The target is a DUF7572 domain-containing protein from Promicromonospora, or possibly one domain of it: MKRATLLRTRLPQFHGMAALYQLDPPLQGHAHVVVSALQAPQHDRVSGGTTMHAETYVFGSDADGSVTAATELPGSTAGTLDHRTALLGAGYEVAS

The starting design is a minibinder of 63 residues: SNYAALRALSPERLEELLSKARQVVGEMEGKSREEIREAIQRLLYHLGFSLQAIDENIDVVLN

Co-folded model of the target and the binder:
Amino acid sequence: MKRATLLRTRLPQFHGMAALYQLDPPLQGHAHVVVSALQAPQHDRVSGGTTMHAETYVFGSDADGSVTAATELPGSTAGTLDHRTALLGAGYEVAS
Amino acid sequence: SNYAALRALSPERLEELLSKARQVVGEMEGKSREEIREAIQRLLYHLGFSLQAIDENIDVVLN
């Protein structure tokens, strides 16, 4: 199992719960990722309204937690706020 | 007050918003306008930008 190591537990500029992880091996060339969980707004074209949905996304970052890639990485998913679930979806087990 | 500061983007923060939005456009060449819009909204919201700031600036990048 590939390993994700938590480096920082909270990144203050993000809306939700965002944390910096080091990945071994790198994921698509990214040795660091920010995993960001929040309730995201989604526009419903059928109803015309906005609803809130849980999602957890994995973004490539530098070692300081600044997102460097504009599109999400594998593991990004809707329906959860749990960082471990997203990282396992990318093939990584979170280490202590 | 802090509320007034939280509603206004500094020039540096606005530049970051536009730079990230343009980066999404470049990385998603060939995708539909709606797919790119949703990706910009998702990235910028995760990065702490308000929905208002995103909505006010997103069309500049998409056109």

The site combines strands and loops of the target. The strands present hydrophobic and aromatic side chains, including Leu38, Pro41, Tyr57 and Phe59, alongside polar Ser36 and acidic Glu55. One loop contributes Gln13 to His15, and another Val67 to Glu72. In the starting design, the binder's second helix meets the latter loop through Lys20, Gln23, Val24 and Glu27, while its third helix brings Arg42, Leu43, Tyr45, His46 and Leu47 to the strands and neighbouring loops.

Every structure here is computed, and every binding outcome is inferred from those models without any measurement. Each mutant is made from, and compared with, the best design so far, called the incumbent.

The first mutant has tryptophan in place of the binder's Glu34, a replacement predicted to be harmless. Neither side chain makes a lasting contact with the target from this spot on the third helix, so the large ring apparently has nothing to rest against. The starting design remains the incumbent.

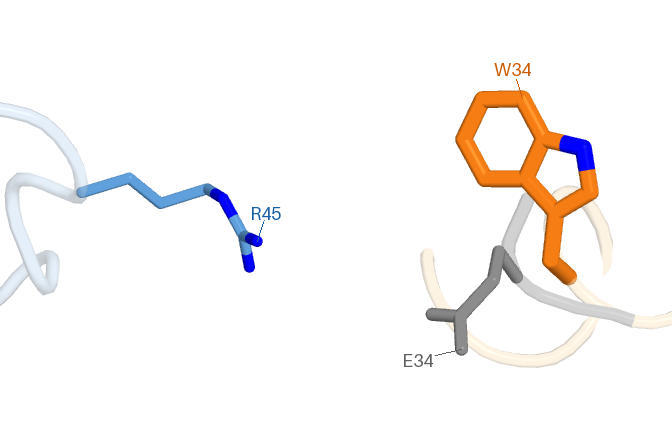
Tryptophan in place of Glu34, with the old side chain in gray, the new one in orange and the target's Arg45 in blue. In every panel, a dashed line is a polar contact in that particular model; the text counts only contacts that most of the models share.

With leucine in place of Glu34, predicted affinity is about unchanged. Leucine only grazes the target's Arg45. An acid, an aromatic ring and an aliphatic group all fare alike, which suggests that this position lies outside the working interface. Glu34 stays.

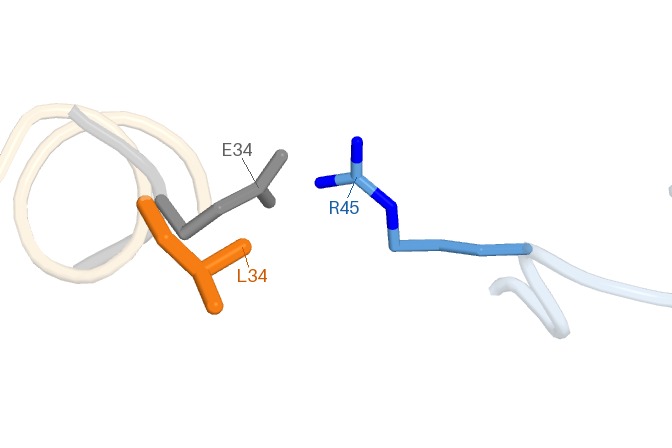
Leucine in place of Glu34, shown with the target's Arg45.

Tyrosine in place of His46, on the binder's third helix, is predicted to be very harmful. The histidine hydrogen-bonds to the target's Ser36 and Glu55 while nestling against Leu38, Tyr57 and Phe59. The mutant cannot be placed reliably on the target, so its contacts are unknown. Tyrosine is larger and lacks the ring nitrogens, and it plausibly cannot reproduce that polar fit.

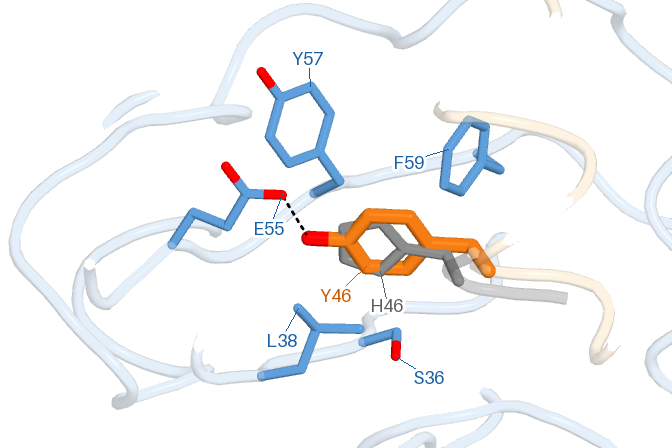
Tyrosine in place of His46, with the target's Ser36, Leu38, Glu55, Tyr57 and Phe59.

Arginine in place of Leu47, the next binder residue, has a strongly negative predicted effect. Leucine lies against the target's Phe14 and Val67, whereas the arginine mutant yields no trustworthy model of the complex. A likely reason is the cost of taking a charged group out of water and into hydrophobic surroundings.

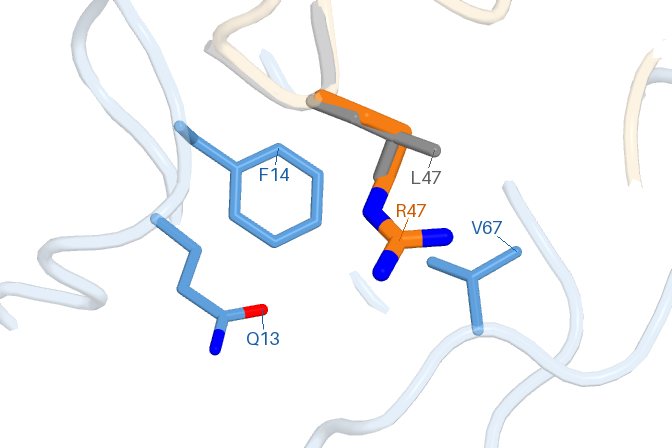
Arginine in place of Leu47, with the target's Gln13, Phe14 and Val67.

With histidine in place of Arg42, also on the third helix, predicted affinity falls sharply. Arginine rests on the target's Tyr57. Histidine keeps that contact and adds a hydrogen bond to the target's Glu55, so the contacts do not explain the loss. Arginine's positive charge may matter near this acidic part of the site, and Arg42 is retained.

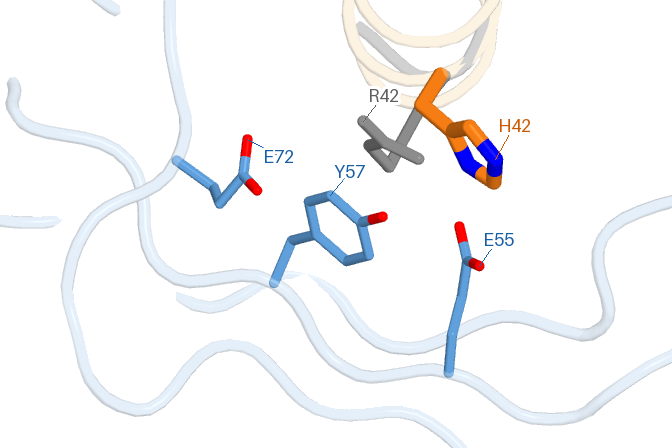
Histidine in place of Arg42, with the target's Glu55, Tyr57 and Glu72.

Asparagine in place of Leu43 is predicted to be helpful. From the third helix, leucine leans on the target's Phe59 and Ala70. Asparagine instead hydrogen-bonds to the target's Glu72 and to the backbone of Ala70. An amide can both donate and accept hydrogen bonds, which probably suits this polar loop edge better than a hydrocarbon does.

Nearby contacts shift as well. The binder's Gln23 moves its hydrogen bond from the backbone of target Thr68 to that of Ala70, the binder's Lys20 and Arg42 gain packing, and its Glu27 loses a hydrogen bond to target Thr71. This mutant becomes the incumbent, and Asn43 is carried forward.

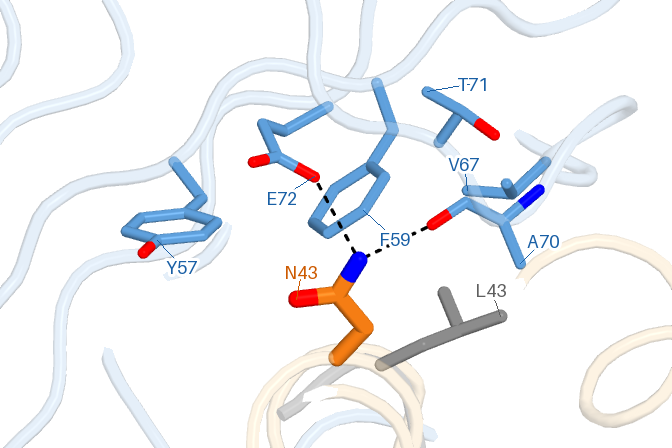
Asparagine in place of Leu43, with target residues including Phe59, Ala70 and Glu72.

Isoleucine in place of Lys20, on the second helix, makes predicted affinity fall steeply. In the incumbent, lysine lies along the target's Val67 and Ala70, but isoleucine reaches only Ala70. The binder's Asn43 and His46 also lose some hydrogen bonding. The shorter, branched, uncharged side chain may alter how the whole binder sits.

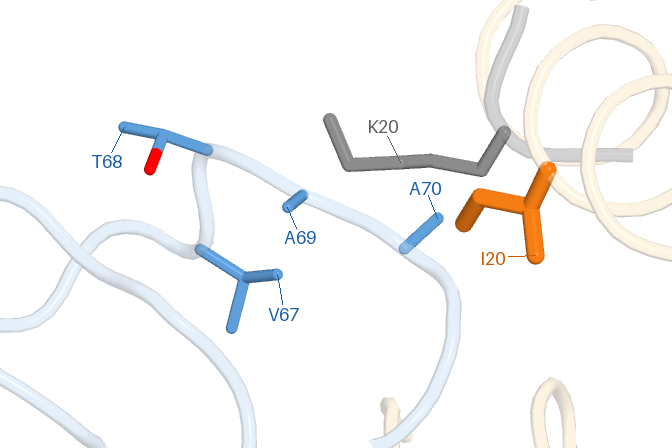
Isoleucine in place of Lys20, with the target loop from Val67 to Ala70.

For glutamine in place of Lys20, the predicted effect is strongly negative. Glutamine hydrogen-bonds to the backbone of the target's Val67 and Ala70 and touches Ala69, which looks attractive locally. However, the binder's Gln23 loses its bond to target Ala70, and the backbone of binder His46 loses its bond to target Ser36. Taken with the isoleucine result, this suggests that lysine's reach or charge is hard to replace.

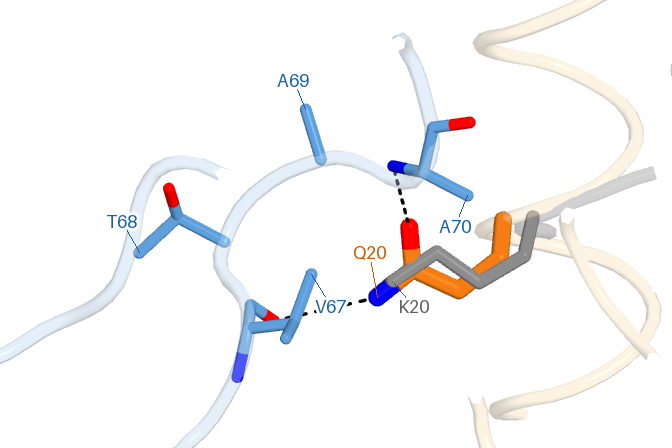
Glutamine in place of Lys20, with the target's Val67, Thr68, Ala69 and Ala70.

Asparagine in place of His46 is predicted to be severely harmful. The incumbent's histidine hydrogen-bonds to the target's Ser36 and Glu55 and fits against Leu38, Tyr57 and Phe59, while the mutant has no dependable bound arrangement. Asparagine can mimic some of histidine's hydrogen bonding, so polarity alone seems insufficient without the ring.

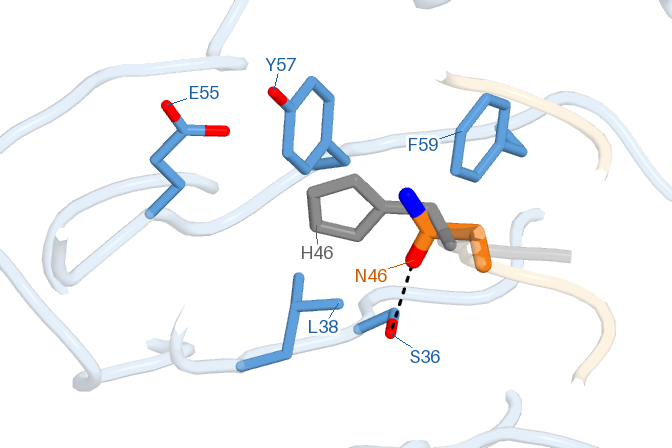
Asparagine in place of His46, with the target's Ser36, Leu38, Glu55, Tyr57 and Phe59.

Glutamate in place of the binder's Arg13 has an essentially neutral predicted effect. This second-helix arginine just brushes the target's Gln13, and glutamate has no persistent partner. Even a charge reversal is tolerated, presumably because the position is so peripheral. With nothing gained, the incumbent stands.

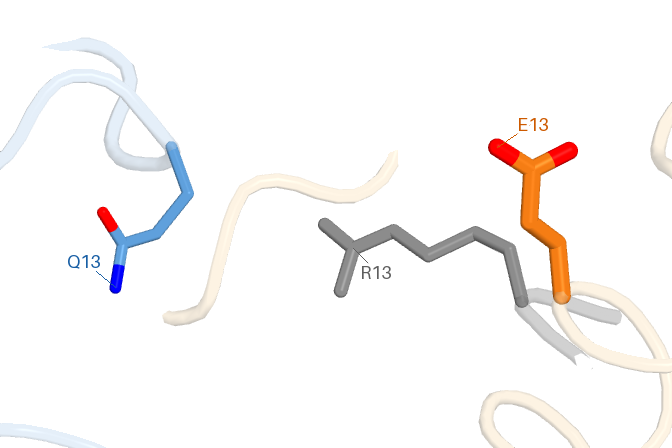
Glutamate in place of the binder's Arg13, with the target's Gln13.

With arginine in place of Asn43, predicted affinity falls. Arginine preserves the hydrogen bond to the backbone of target Ala70, forms a salt bridge with Glu72 and lies against Tyr57 and Phe59. Elsewhere, though, binder Tyr45 leaves target Pro41, binder Leu47 leaves target Ala70, and the backbone of binder His46 loses its bond to target Ser36. Accommodating the long side chain may cost its neighbours more than it gains, and Asn43 stays.

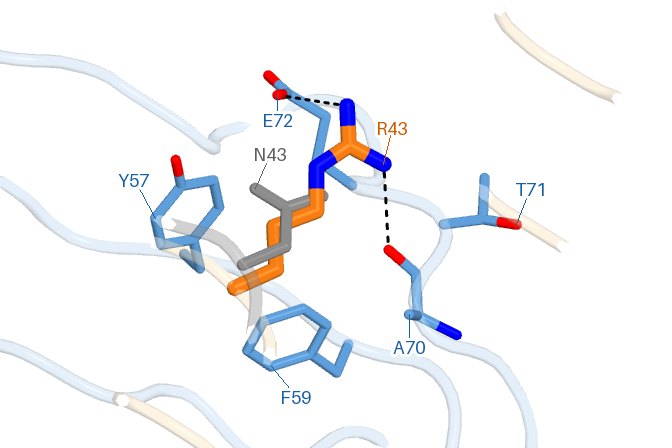
Arginine in place of Asn43, with the target's Tyr57, Phe59, Ala70, Thr71 and Glu72.

Phenylalanine in place of His46 brings a large fall in predicted affinity. The modelled complex is too uncertain for new contacts to be read from it. Phenylalanine offers a flat ring but cannot make histidine's side-chain hydrogen bonds to the target's Ser36 and Glu55, so aromatic character alone also seems insufficient.

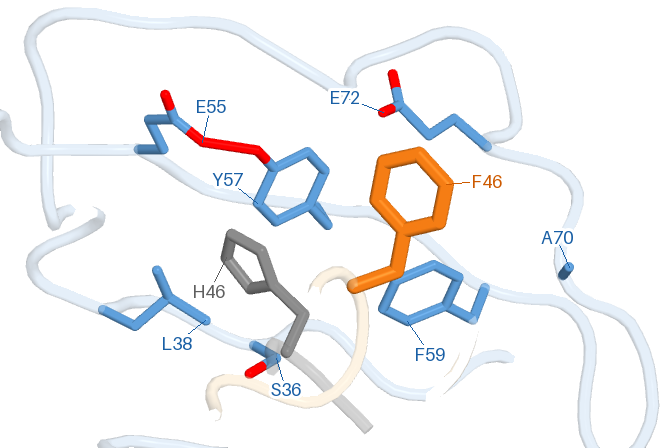
Phenylalanine in place of His46, with target residues including Ser36, Glu55, Tyr57 and Phe59.

Isoleucine in place of Phe49, in the loop after the binder's third helix, is predicted to be highly harmful. Phe49 hydrogen-bonds through its backbone to the target's His15, and the mutant finds no convincing position on the target. Isoleucine has the same backbone atoms, so this contact does not explain the result. Perhaps the ring helps hold the binder's loop in shape.

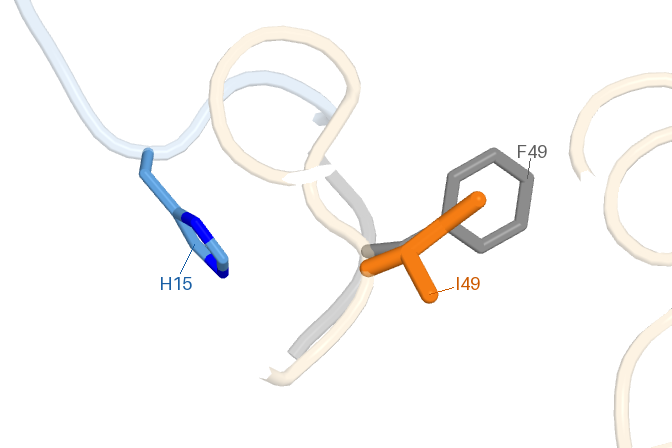
Isoleucine in place of Phe49, with the target's His15.

Lysine in place of Leu47 has a large negative predicted effect. The incumbent's leucine sits among the target's Phe59, Val67 and Ala70. Lysine still touches Phe59 but exchanges the other packing for hydrogen bonds to the backbone of Ala69 and Ala70. Meanwhile, the binder's Gln23 and Asn43 lose their own bonds to target Ala70. As with arginine, a long, charged side chain appears poorly suited to this hydrophobic patch.

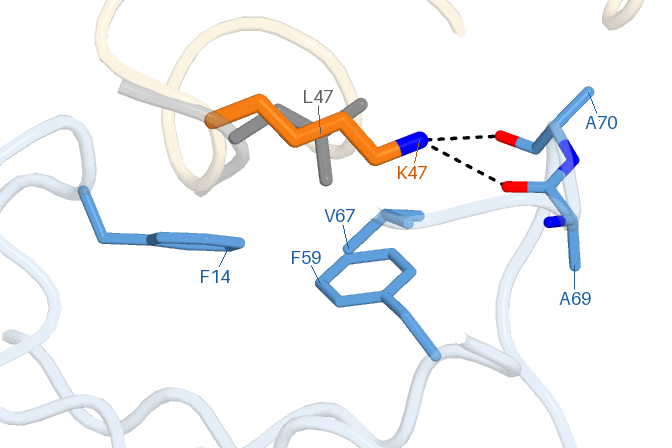
Lysine in place of Leu47, with the target's Phe14, Phe59, Val67, Ala69 and Ala70.

With methionine in place of Tyr45, on the binder's third helix, predicted affinity falls a long way. Tyrosine spans the target's His15, Leu38 and Pro41, and its backbone hydrogen-bonds to His15. Methionine retains Leu38 and Pro41 but lets go of His15. New contacts elsewhere, including a backbone bond from binder Gly48 to target His15, do not compensate, which suggests that the broad ring matters.

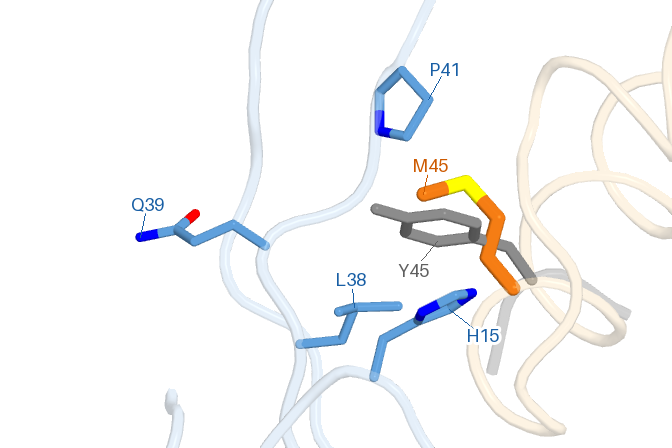
Methionine in place of Tyr45, with the target's His15, Leu38, Gln39 and Pro41.

With leucine in place of Val24, on the second helix, predicted affinity rises. Valine scarcely reaches the target's Ala70, whereas leucine settles against both Ala70 and Thr71. The binder's Gln23 also gains contact with target Ala69. The extra carbon probably closes a gap beside the loop without displacing its neighbours. This mutant, carrying Leu24 and Asn43, becomes the incumbent.

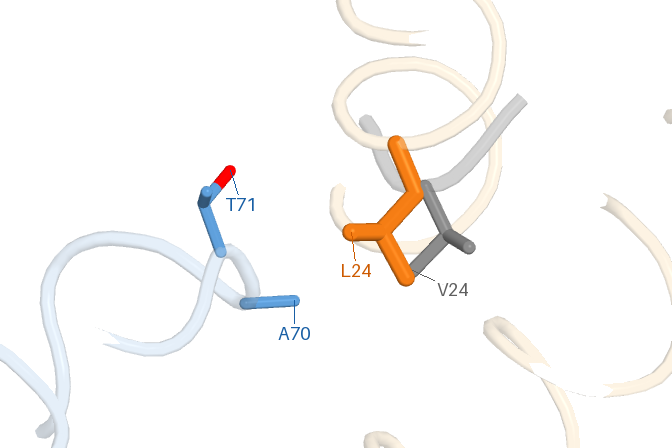
Leucine in place of Val24, with the target's Ala70 and Thr71.

Methionine in place of Leu51, on the fourth helix, is predicted to be harmless. Leucine rests on the target's Pro41, which methionine only skims, and binder Lys20 loses a hydrogen bond to the backbone of target Val67. This edge of the interface seems to tolerate looser packing, but the replacement offers no advantage and is not kept.

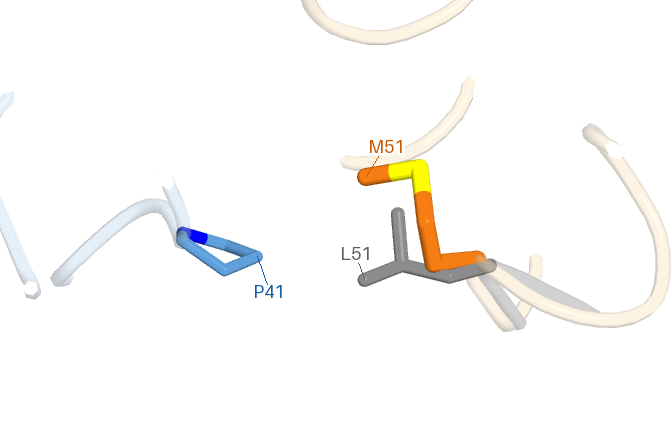
Methionine in place of Leu51, with the target's Pro41.

Methionine in place of Tyr45, now in the design carrying Leu24, is predicted to be harmful. Again it keeps the target's Leu38 and Pro41 while losing both the packing and the hydrogen bond with His15. The penalty is smaller than before, but seeing it in both backgrounds supports a role for tyrosine's contact with that target loop.

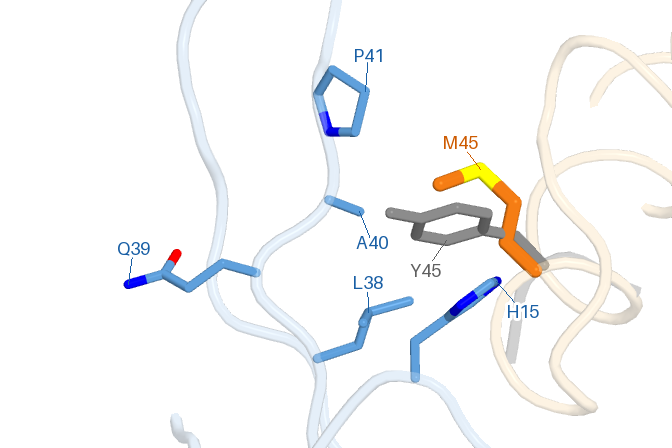
Methionine in place of Tyr45, with the target's His15 and Leu38 to Pro41.

For tyrosine in place of His46, this time alongside Leu24 and Asn43, the predicted effect is strongly negative. Here the mutant's contacts can be examined. Tyrosine touches the same target residues as histidine, namely Ser36, Leu38, Glu55, Tyr57 and Phe59, but makes none of the hydrogen bonds. Binder Arg42 also loses contact with target Glu55. Together with asparagine and phenylalanine, this points to a need for a compact ring and hydrogen bonding in the same side chain.

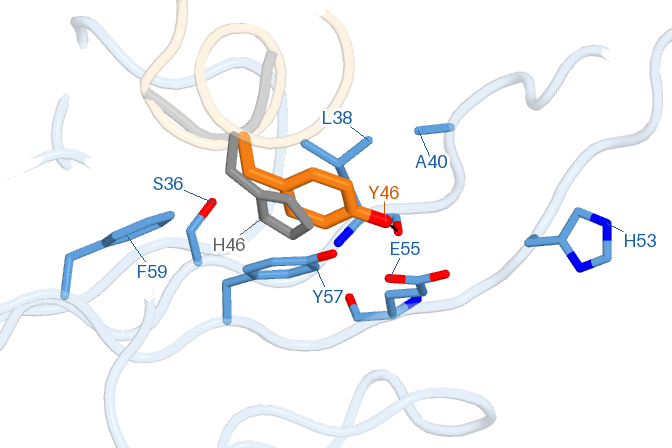
Tyrosine in place of His46, with target residues including Ser36, Leu38, Glu55, Tyr57 and Phe59.

The best design overall has leucine in place of Val24 and asparagine in place of Leu43: SNYAALRALSPERLEELLSKARQLVGEMEGKSREEIREAIQRNLYHLGFSLQAIDENIDVVLN

Its interface is modelled with confidence, and it is predicted to be a far better binder than the starting design.

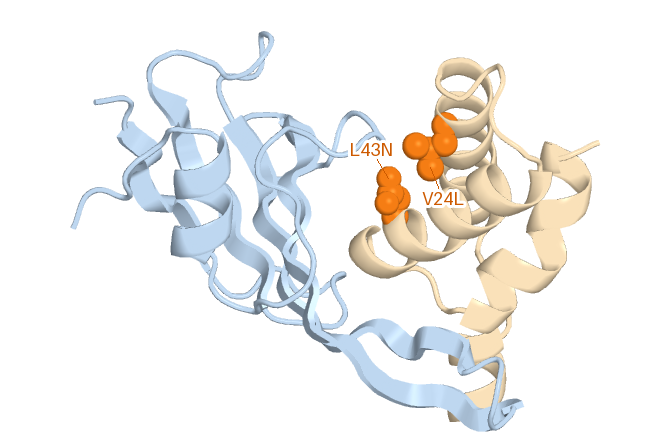
The whole final complex, with the target in pale blue, the binder in pale orange and the binder's Leu24 and Asn43 side chains as orange spheres.

Against this target, the predictions favor a binder with histidine at position 46, where a small polar ring can hydrogen-bond to the target's Ser36 and Glu55 while fitting among Leu38, Tyr57 and Phe59. Around it, they favor arginine at 42 beside the target's Glu55 and Tyr57, tyrosine at 45 spanning its His15, Leu38 and Pro41, and hydrophobic leucine at 47 against its Phe59 and Val67. Phenylalanine is preferred at binder position 49, possibly for structural support.

Along the target loop from Val67 to Glu72, the preferred binder residues are lysine at 20, a small amide at 43 to bond with the loop, and a hydrophobic side chain at 24 with leucine's reach. The replacements tried at binder positions 13, 34 and 51 make little predicted difference. The predictions argue against replacing His46, putting positive charge at 47, giving up the rings at 45 and 49, or removing the long basic side chains at 20 and 42. They also disfavor replacements whose new hydrogen bonds or salt bridges come at the expense of contacts that their neighbours on the third helix already make.